Researcher: Exposed β-strand edges offer backbone hydrogen bonds, but a partner must also suit the greasy and charged side chains beside them. That is the problem at this site on LptC, a periplasmic lipopolysaccharide export protein from Rhodocyclales.

The target is: MAVPVDRLYPLIAIAALAAATVWLERVATGENDRPAADVRIEPDFIGAHIRMVSFKEDGRQHYELLADRIIHHPVDDRTEFENPRITYVRQDLPLTIRARHGESIDKGEQVFLTGNVQVFRDAAKEDERMHLDSDSLTLWPKEERAESSDPVAIRQGSTSAHADGMVADNLGGSLLLKGNTRVTIPRSTRNPS

The starting minibinder is: GKTLTIDEDDDEITFDLTDDPGVDAELLLEFFYYYDDGDDYSVINVYFYDDDGNLLRRRIVQN

Predicted structure:
């Protein structure tokens, strides 16, 4: 039975952590510039084309994270992502979050996204389509919670909203809008429009 | 202070919340999707809360 690729990422992360430990020991003994003359307390792991998958308690896929580049910093156990894309896999309502830069802490418990953050759901039914734009977004991926203290522009179905900040729960099923806020909701289909 | 303006006509409802800087004003949206004998519709609950967390206004909009 083949091991899924997403099961290998924890092993790779453990190996990177072990390599960081050996690297620190080597700095004490190998003053030589073999690794590189300019290497200091730099990142201990750089990966490209990374795919990480999270599973729910029932064993079904919860979300996946893709990134063009990953940089792990051992000193503060921080991981940077270049062009991250996080996709929640629901059978009929996949939702994608992307940004130019991401940073995770606490082994992925929180993810900070910056740079043209976009959230979208491209559903067949218009009422289920969603798009959100902001300069930043903080995620708790396992809790399906997101927050922003930057201006947000949101379209869900035919509803549009703008606010100075927001808290989203249940992948946008609940939106708490903060600050100066404008929400426009079209009326039911019995209206000619 | 904090001002909630509701502007509605036959086609749409607009909620406009304008406040002073540094005053927490919150508008909560809840989205519900219903499937009723081949007709799909959505309901949006709109809640307006004051600074103390008290619910001041609730509107239900069928979309």
């Amino acid at each position: 039975m083949a091991v899924p690729v997403d099961r290998l990422y924890p092993l790779i992360a453990i190996a990177a952590l072990a390599a960081a430990t050996v690297w620190l020991e080597r700095v004490a003994t190998g003053e030589n510039d073999r690794p590189a003359a300019d290497v200091r307390i730099e990142p201990d792991f750089i990966g490209a084309h990374i795919r990480m998958v999270s599973f729910k308690e029932d064993g079904r896929q919860h979300y996946e994270l893709l990134a063009d580049r990953i940089i792990h910093h051992p000193v503060d156990d921080r991981t940077e992502f270049e062009n991250p894309r996080i996709t929640y896999v629901r059978q009929d309502l996949p939702l994608t979050i992307r940004a130019r830069h991401g940073e995770s802490i606490d082994k992925g418990e929180q993810v900070f996204l910056t740079g043209n953050v976009q959230v979208f759901r491209d559903a067949a039914k218009e009422d289920e389509r969603m798009h959100l734009d902001s300069d930043s977004l903080t995620l708790w991926p396992k809790e399906e919670r997101a927050e922003s203290s930057d201006p947000v522009a949101i379209r869900q179905g035919s509803t549009s909203a703008h606010a100075d900040g927001m808290v989203a729960d249940n992948l946008g099923g609940s939106l708490l809008l903060k600050g100066n806020t404008r929400v426009t909701i079209p009326r039911s289909t019995r209206n000619p429009s | 202070g904090k001002t909630l303006t509701i502007d509605e006509d036959d086609d749409e409802i607009t909620f406009d919340l304008t406040d002073d800087p540094g005053v927490d004003a919150e508008l909560l949206l809840e989205f519900f999707y219903y499937y009723d004998d081949g007709d799909d519709y959505s309901v949006i609950n709109v809640y307006f809360y004051d600074d103390d967390g008290n619910l001041l206004r609730r509107r239900i909009v069928q979309n």

Modeller: Every structure and binding effect here is computed, with nothing measured. Binder strand 2 pairs with target Thr181 to Ile185, and strand 3 with target Gly173 to Leu177.

Researcher: Take leucine in place of Phe15, threonine in place of Asp16 and lysine in place of Tyr41. The originals respectively pack against target Val183 and Ile185, salt-bridge Arg182 and graze Asp127. Does the binder's stickiness change?

Modeller: It is predicted to be less sticky, with no reliable pose. Leucine may fill the ring's space poorly, but no edit is isolated.

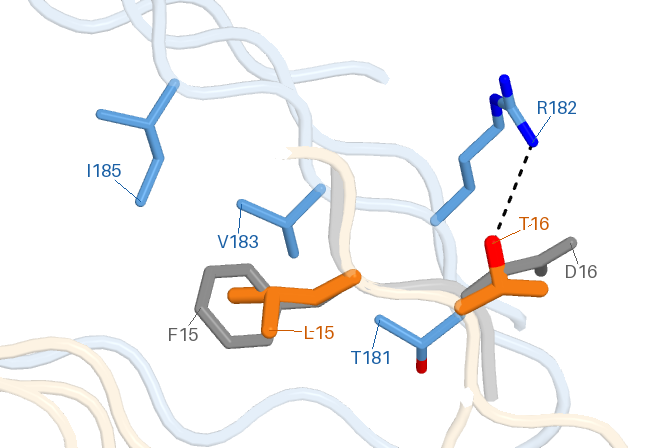
Leucine in place of Phe15 and threonine in place of Asp16 near target Arg182, Val183 and Ile185, with old side chains gray, new ones orange and target residues blue. In every panel, a dashed line is a polar contact in that particular model; only those that persist from model to model count as bonds in the text.

Researcher: Up, down or flat for threonine in place of Asp16 alone, changing target Arg182's salt-bridge partner?

Modeller: Predicted binding is flat. Threonine hydrogen-bonds to that arginine, apparently an adequate substitute.

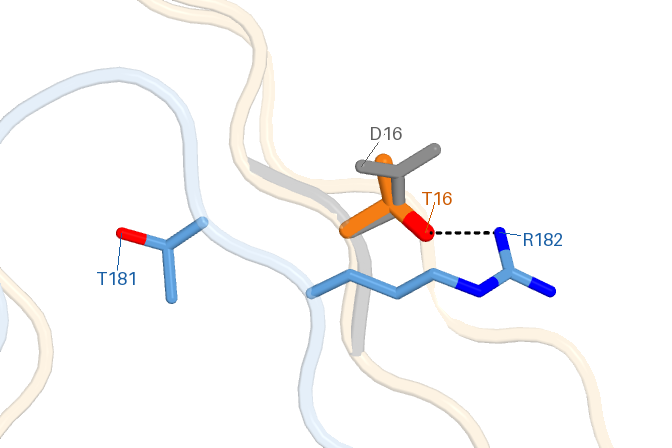
Threonine in place of Asp16, beside target Thr181 and Arg182.

Researcher: Consider glutamine in place of Thr14, phenylalanine in place of Leu27 and threonine in place of Leu29. Thr14 contacts target Arg182 and Thr184; both leucines touch target Val183. Adopt or avoid?

Modeller: Avoid: predicted binding drops sharply, and no dependable pose emerges. Added bulk and polarity may spoil strand 3's hydrophobic fit.

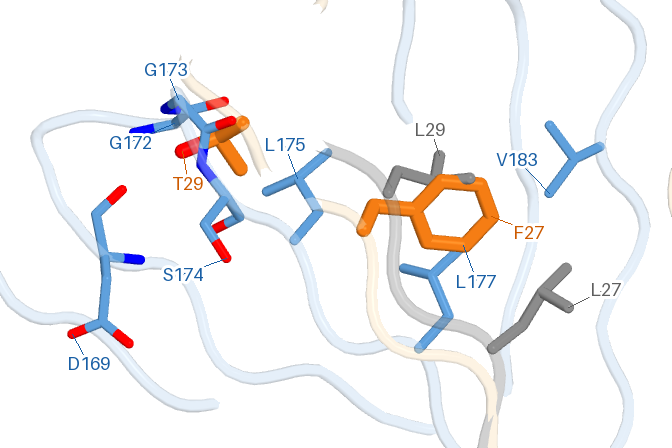
Phenylalanine in place of Leu27 and threonine in place of Leu29, overlaid on the earlier pose near target Leu175, Leu177 and Val183.

Researcher: What about glycine in place of Ala25, valine in place of Leu29 and methionine in place of Val46? The originals respectively bond to target Gly179, pack against Leu177 and Val183, and graze Ile185. Does complex stability change?

Modeller: The complex is likely destabilised. Methionine reaches target Val183, but the shorter valine loses it, and glycine, perhaps too flexible, loses the backbone bond.

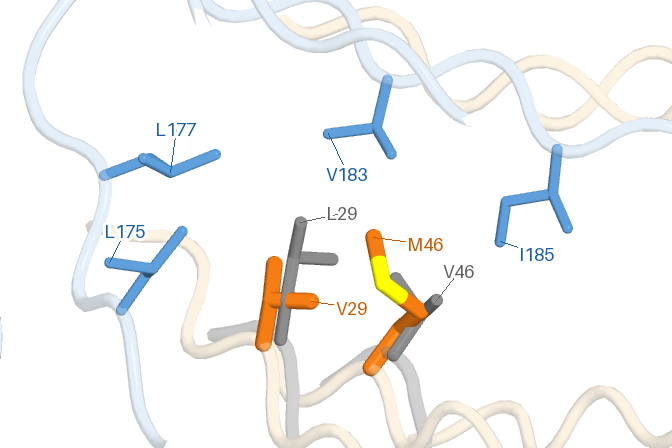
Valine in place of Leu29 and methionine in place of Val46, near target Leu177, Val183 and Ile185.

Researcher: Tighter or looser with serine in place of Val23, a loop residue without lasting target contact?

Modeller: Tighter, as modelled, making this the best design so far. Serine makes no lasting contact either, though binder Leu17 and Thr18 gain packing against target Thr181 and Asn180 while other contacts go. A polar residue may suit this loop better.

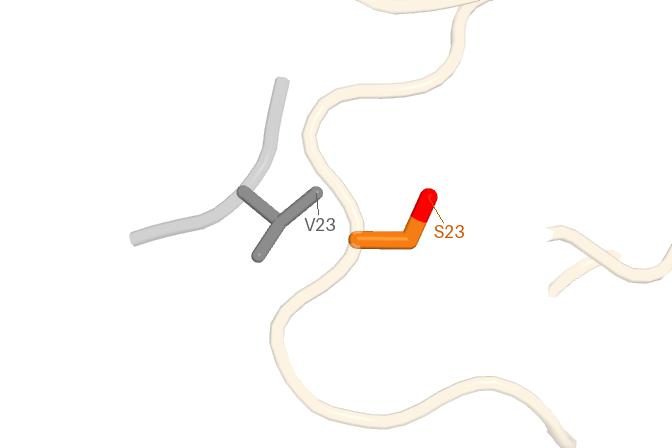
Serine in place of Val23, with no target residue close enough to draw.

Researcher: Keeping Ser23, rate isoleucine in place of Thr18, proline in place of Asp20 and lysine in place of Tyr41. Thr18 touches target Asn180, Tyr41 target Arg190, and Asp20 nothing steadily.

Modeller: Negative for predicted affinity. Isoleucine only grazes target Asn180, and the others have no steady partner. Lost packing or a stiffened loop could be responsible.

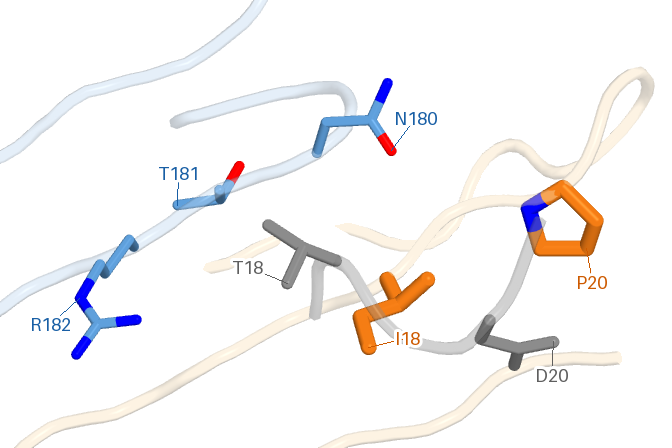
Isoleucine in place of Thr18 and proline in place of Asp20, near target Asn180.

Researcher: Now take glutamate in place of Asp11, aspartate in place of Glu26 and phenylalanine in place of Gln62. The originals respectively bond to target Arg187's backbone, lie against Leu176 and Lys178, and skim the Pro186 loop. More or less sticky?

Modeller: Far less sticky, by prediction. With no trustworthy pose, the cause is unclear.

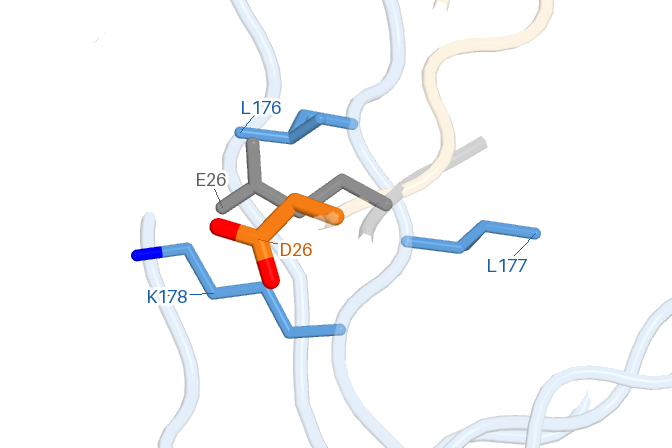
Aspartate in place of Glu26, beside target Leu176 and Lys178.

Researcher: Up, down or flat for aspartate in place of Tyr35, a loop residue that rests against target Lys125 and hydrogen-bonds to Glu128?

Modeller: Expected binding goes down. Aspartate keeps neither contact, plausibly because it is short and shares the glutamate's charge.

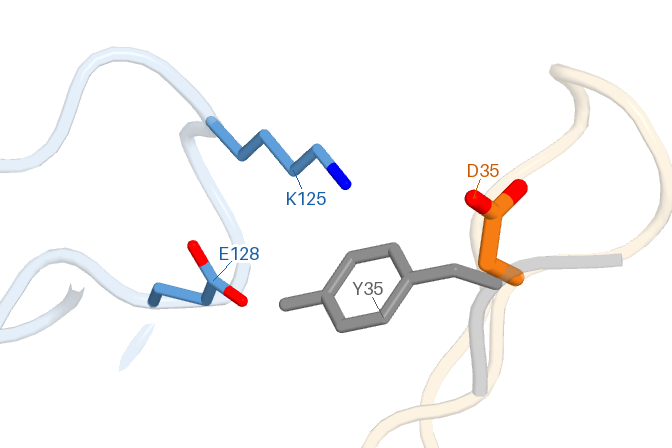
Aspartate in place of Tyr35, near target Lys125 and Glu128.

Researcher: Adopt or avoid serine in place of Asp16, proline in place of Leu28 and alanine in place of Ser42? The originals respectively salt-bridge target Arg182, pack against Leu176 and graze Asp127.

Modeller: Avoid: computed binding falls steeply, leaving no credible pose. Proline lacks an amide hydrogen and may distort strand 3, though it is not tested alone.

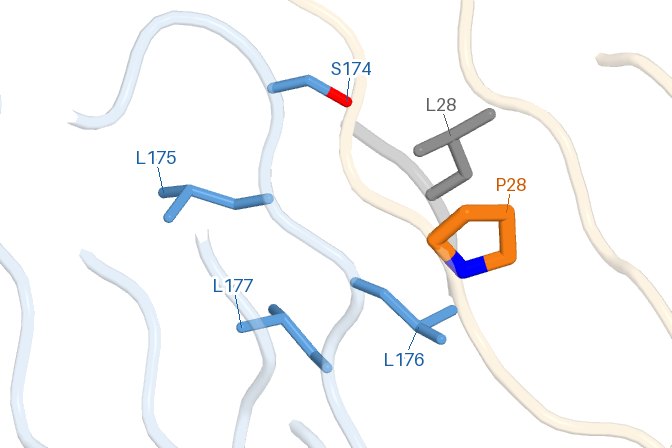
Proline in place of Leu28, opposite target Ser174 to Leu177.

Researcher: Combine aspartate in place of Tyr35, lysine in place of Tyr41 and valine in place of Gln62. The tyrosines touch target Lys125, Glu128 and Arg190; the glutamine skims target Pro186. Does stability change?

Modeller: It likely stays about the same, so the variant is set aside. The tyrosine contacts vanish, but valine packs against target Pro186 and binder Leu27 regains target Val183, possibly compensating.

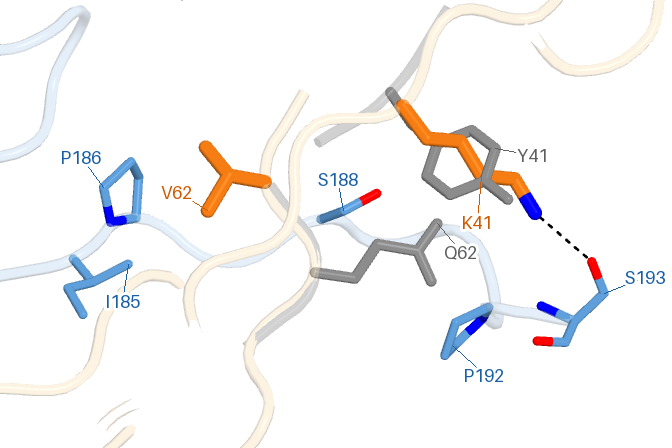
Valine in place of Gln62 and lysine in place of Tyr41 near target Pro186 and Pro192, with the old binder overlaid on the new pose.

Researcher: Tighter or looser with tryptophan in place of Phe15, isoleucine in place of Leu29 and leucine in place of Asn63? The originals respectively touch target Ile185, pack against Leu177 and Val183, and hydrogen-bond to Ser158 and Pro186.

Modeller: Much looser in the prediction, with no convincing placement. All the replacements are hydrophobic, so shape or lost hydrogen bonding may matter.

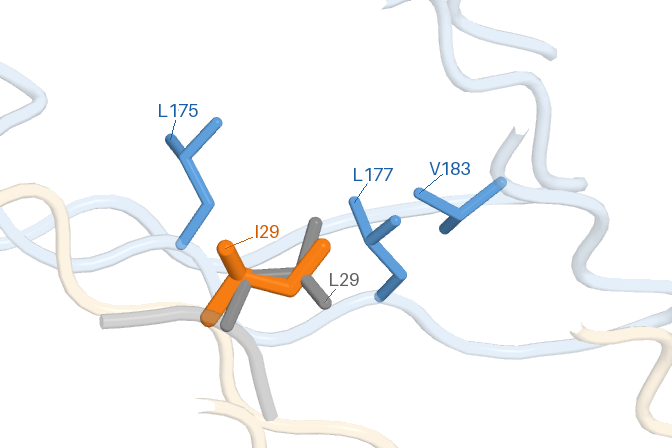
Isoleucine in place of Leu29, near target Leu175, Leu177 and Val183.

Researcher: Rate phenylalanine in place of Glu12, asparagine in place of Glu30 and glutamate in place of Tyr49. Glu12 touches target Thr184, Glu30 grazes target Gly173, and Tyr49 has no steady partner.

Modeller: Positive for predicted affinity, and all are carried forward. Phenylalanine covers target Thr184 and Pro186, while asparagine hydrogen-bonds to target Ser174. Aromatic rings sit well against proline, which may help, but the credit cannot be divided.

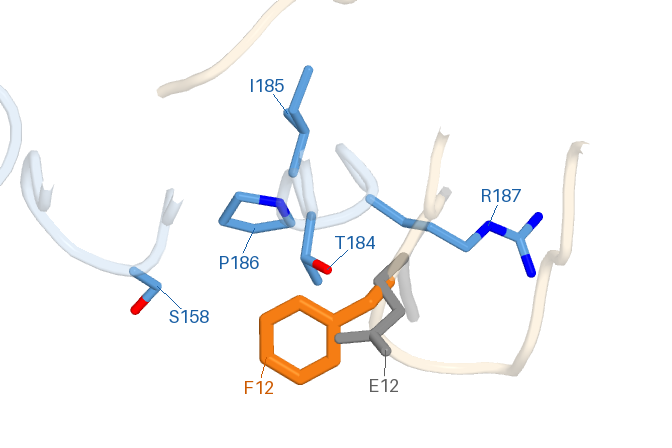
Phenylalanine in place of Glu12, beside target Thr184 and Pro186.

Researcher: Take threonine in place of Asp16, aspartate in place of Pro21 and glutamate in place of Phe32. Asp16 salt-bridges target Arg182, Pro21 grazes target Asn180, and Phe32 lacks steady contact. More or less sticky?

Modeller: Stickier, by prediction, giving a new best design so far. Threonine hydrogen-bonds to target Arg182, Asp21 has no steady partner, and Glu32 brushes target Tyr9, which binder Phe31 now packs against. Threonine alone is neutral earlier, suggesting the other edits or the combination matter.

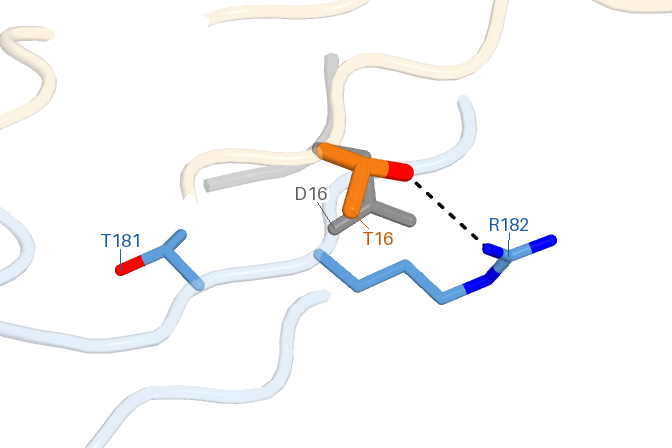
Threonine in place of Asp16 near target Arg182, with the old binder overlaid on the new pose.

Researcher: Up, down or flat for glutamate in place of Ile13, isoleucine in place of Thr14 and methionine in place of Tyr41? Ile13 pairs with target Ile185, Thr14 hydrogen-bonds to target Thr184, and Tyr41 now lacks a partner.

Modeller: Predicted binding goes far down, without a reliable pose. Swapping these neighbours' polarity may disrupt strand 2's fit.

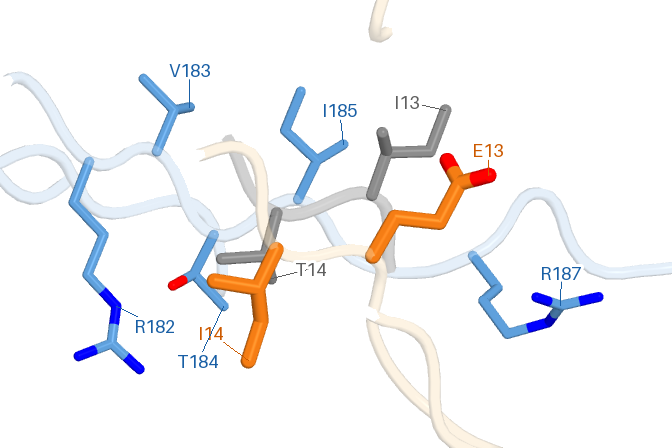
Glutamate in place of Ile13 and isoleucine in place of Thr14, near target Thr184, Ile185 and Arg187.

Researcher: Adopt or avoid tryptophan in place of Asp10, lysine in place of Leu27 and phenylalanine in place of Leu28? The originals respectively graze target Arg187, pack against Thr181 and Val183, and touch Leu176.

Modeller: Avoid: modelled binding drops greatly. Tryptophan still only grazes, and phenylalanine touches target Leu176 and Lys178. Strand 3 slips, with binder Leu29 pairing to target Leu177 instead of Leu175, perhaps to keep lysine's charge from being buried.

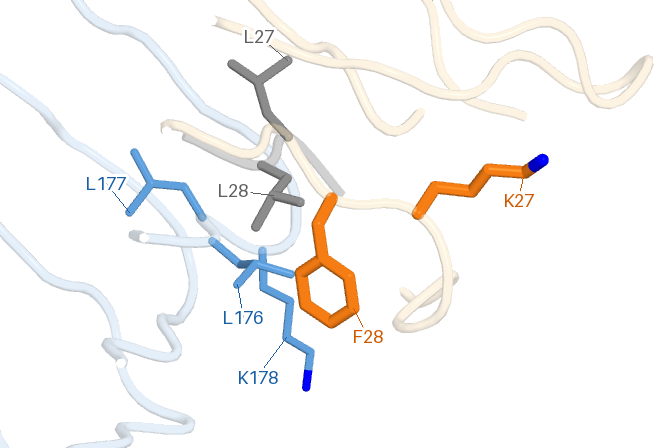
Lysine in place of Leu27 and phenylalanine in place of Leu28 near target Leu176 to Lys178, with the old binder overlaid on the new pose.

Researcher: Does stability change with aspartate in place of Tyr35, which now only brushes target Val3?

Modeller: It likely stays the same, and the edit is not kept. Aspartate finds no steady partner, but the tyrosine's earlier contacts are already gone, presumably leaving little to lose.

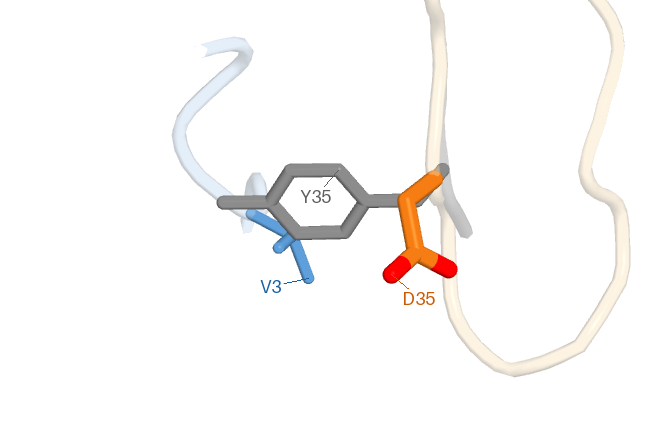
Aspartate in place of Tyr35, near target Val3.

Researcher: Tighter or looser with methionine in place of Tyr33, which lies against target Val5 and Arg7 and hydrogen-bonds to the latter?

Modeller: Neither; predicted binding is similar, and tyrosine stays. Methionine packs against target Arg7 and Tyr9, perhaps offsetting the lost bond.

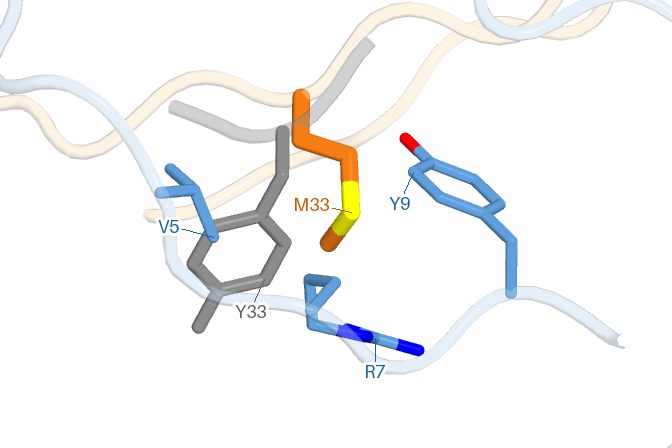
Methionine in place of Tyr33, near target Val5, Arg7 and Tyr9.

Researcher: Which design is best overall?

Modeller: The one carrying Phe12, Thr16, Asp21, Ser23, Asn30, Glu32 and Glu49, predicted to be far better than the start, with a confidently modelled interface.

Its sequence is: GKTLTIDEDDDFITFTLTDDDGSDAELLLNFEYYYDDGDDYSVINVYFEDDDGNLLRRRIVQN

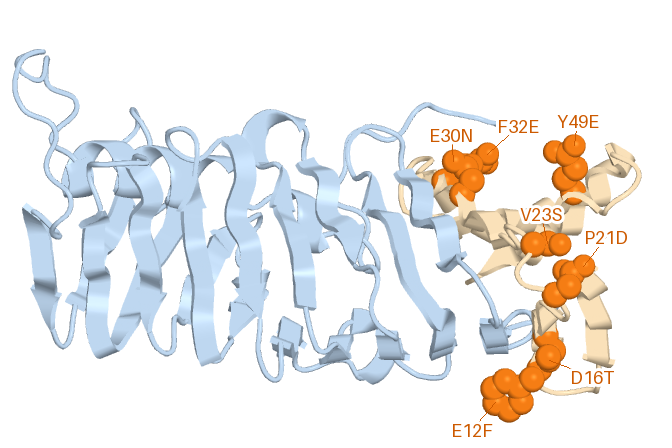
The final complex, with the target pale blue, the binder pale orange and changed side chains as orange spheres.

Researcher: What does this target want from a binder?

Modeller: The predictions favor backbone pairing along both target edges, through binder positions 13, 15 and 17, and 27, 29 and 31. These carry hydrophobic side chains, with Leu27 and Leu29 meeting target Val183. They also favor hydrogen-bonding residues at 14 and 16, facing target Thr184 and Arg182, serine in the loop at 23 and, less certainly, an aromatic ring at 12. Position 16 needs no charge, and 33 accepts methionine.

They disfavor proline within strand 3, charge at 13 or 27, and reshaping Phe15 or Leu29, although each of those warnings rests on combined edits.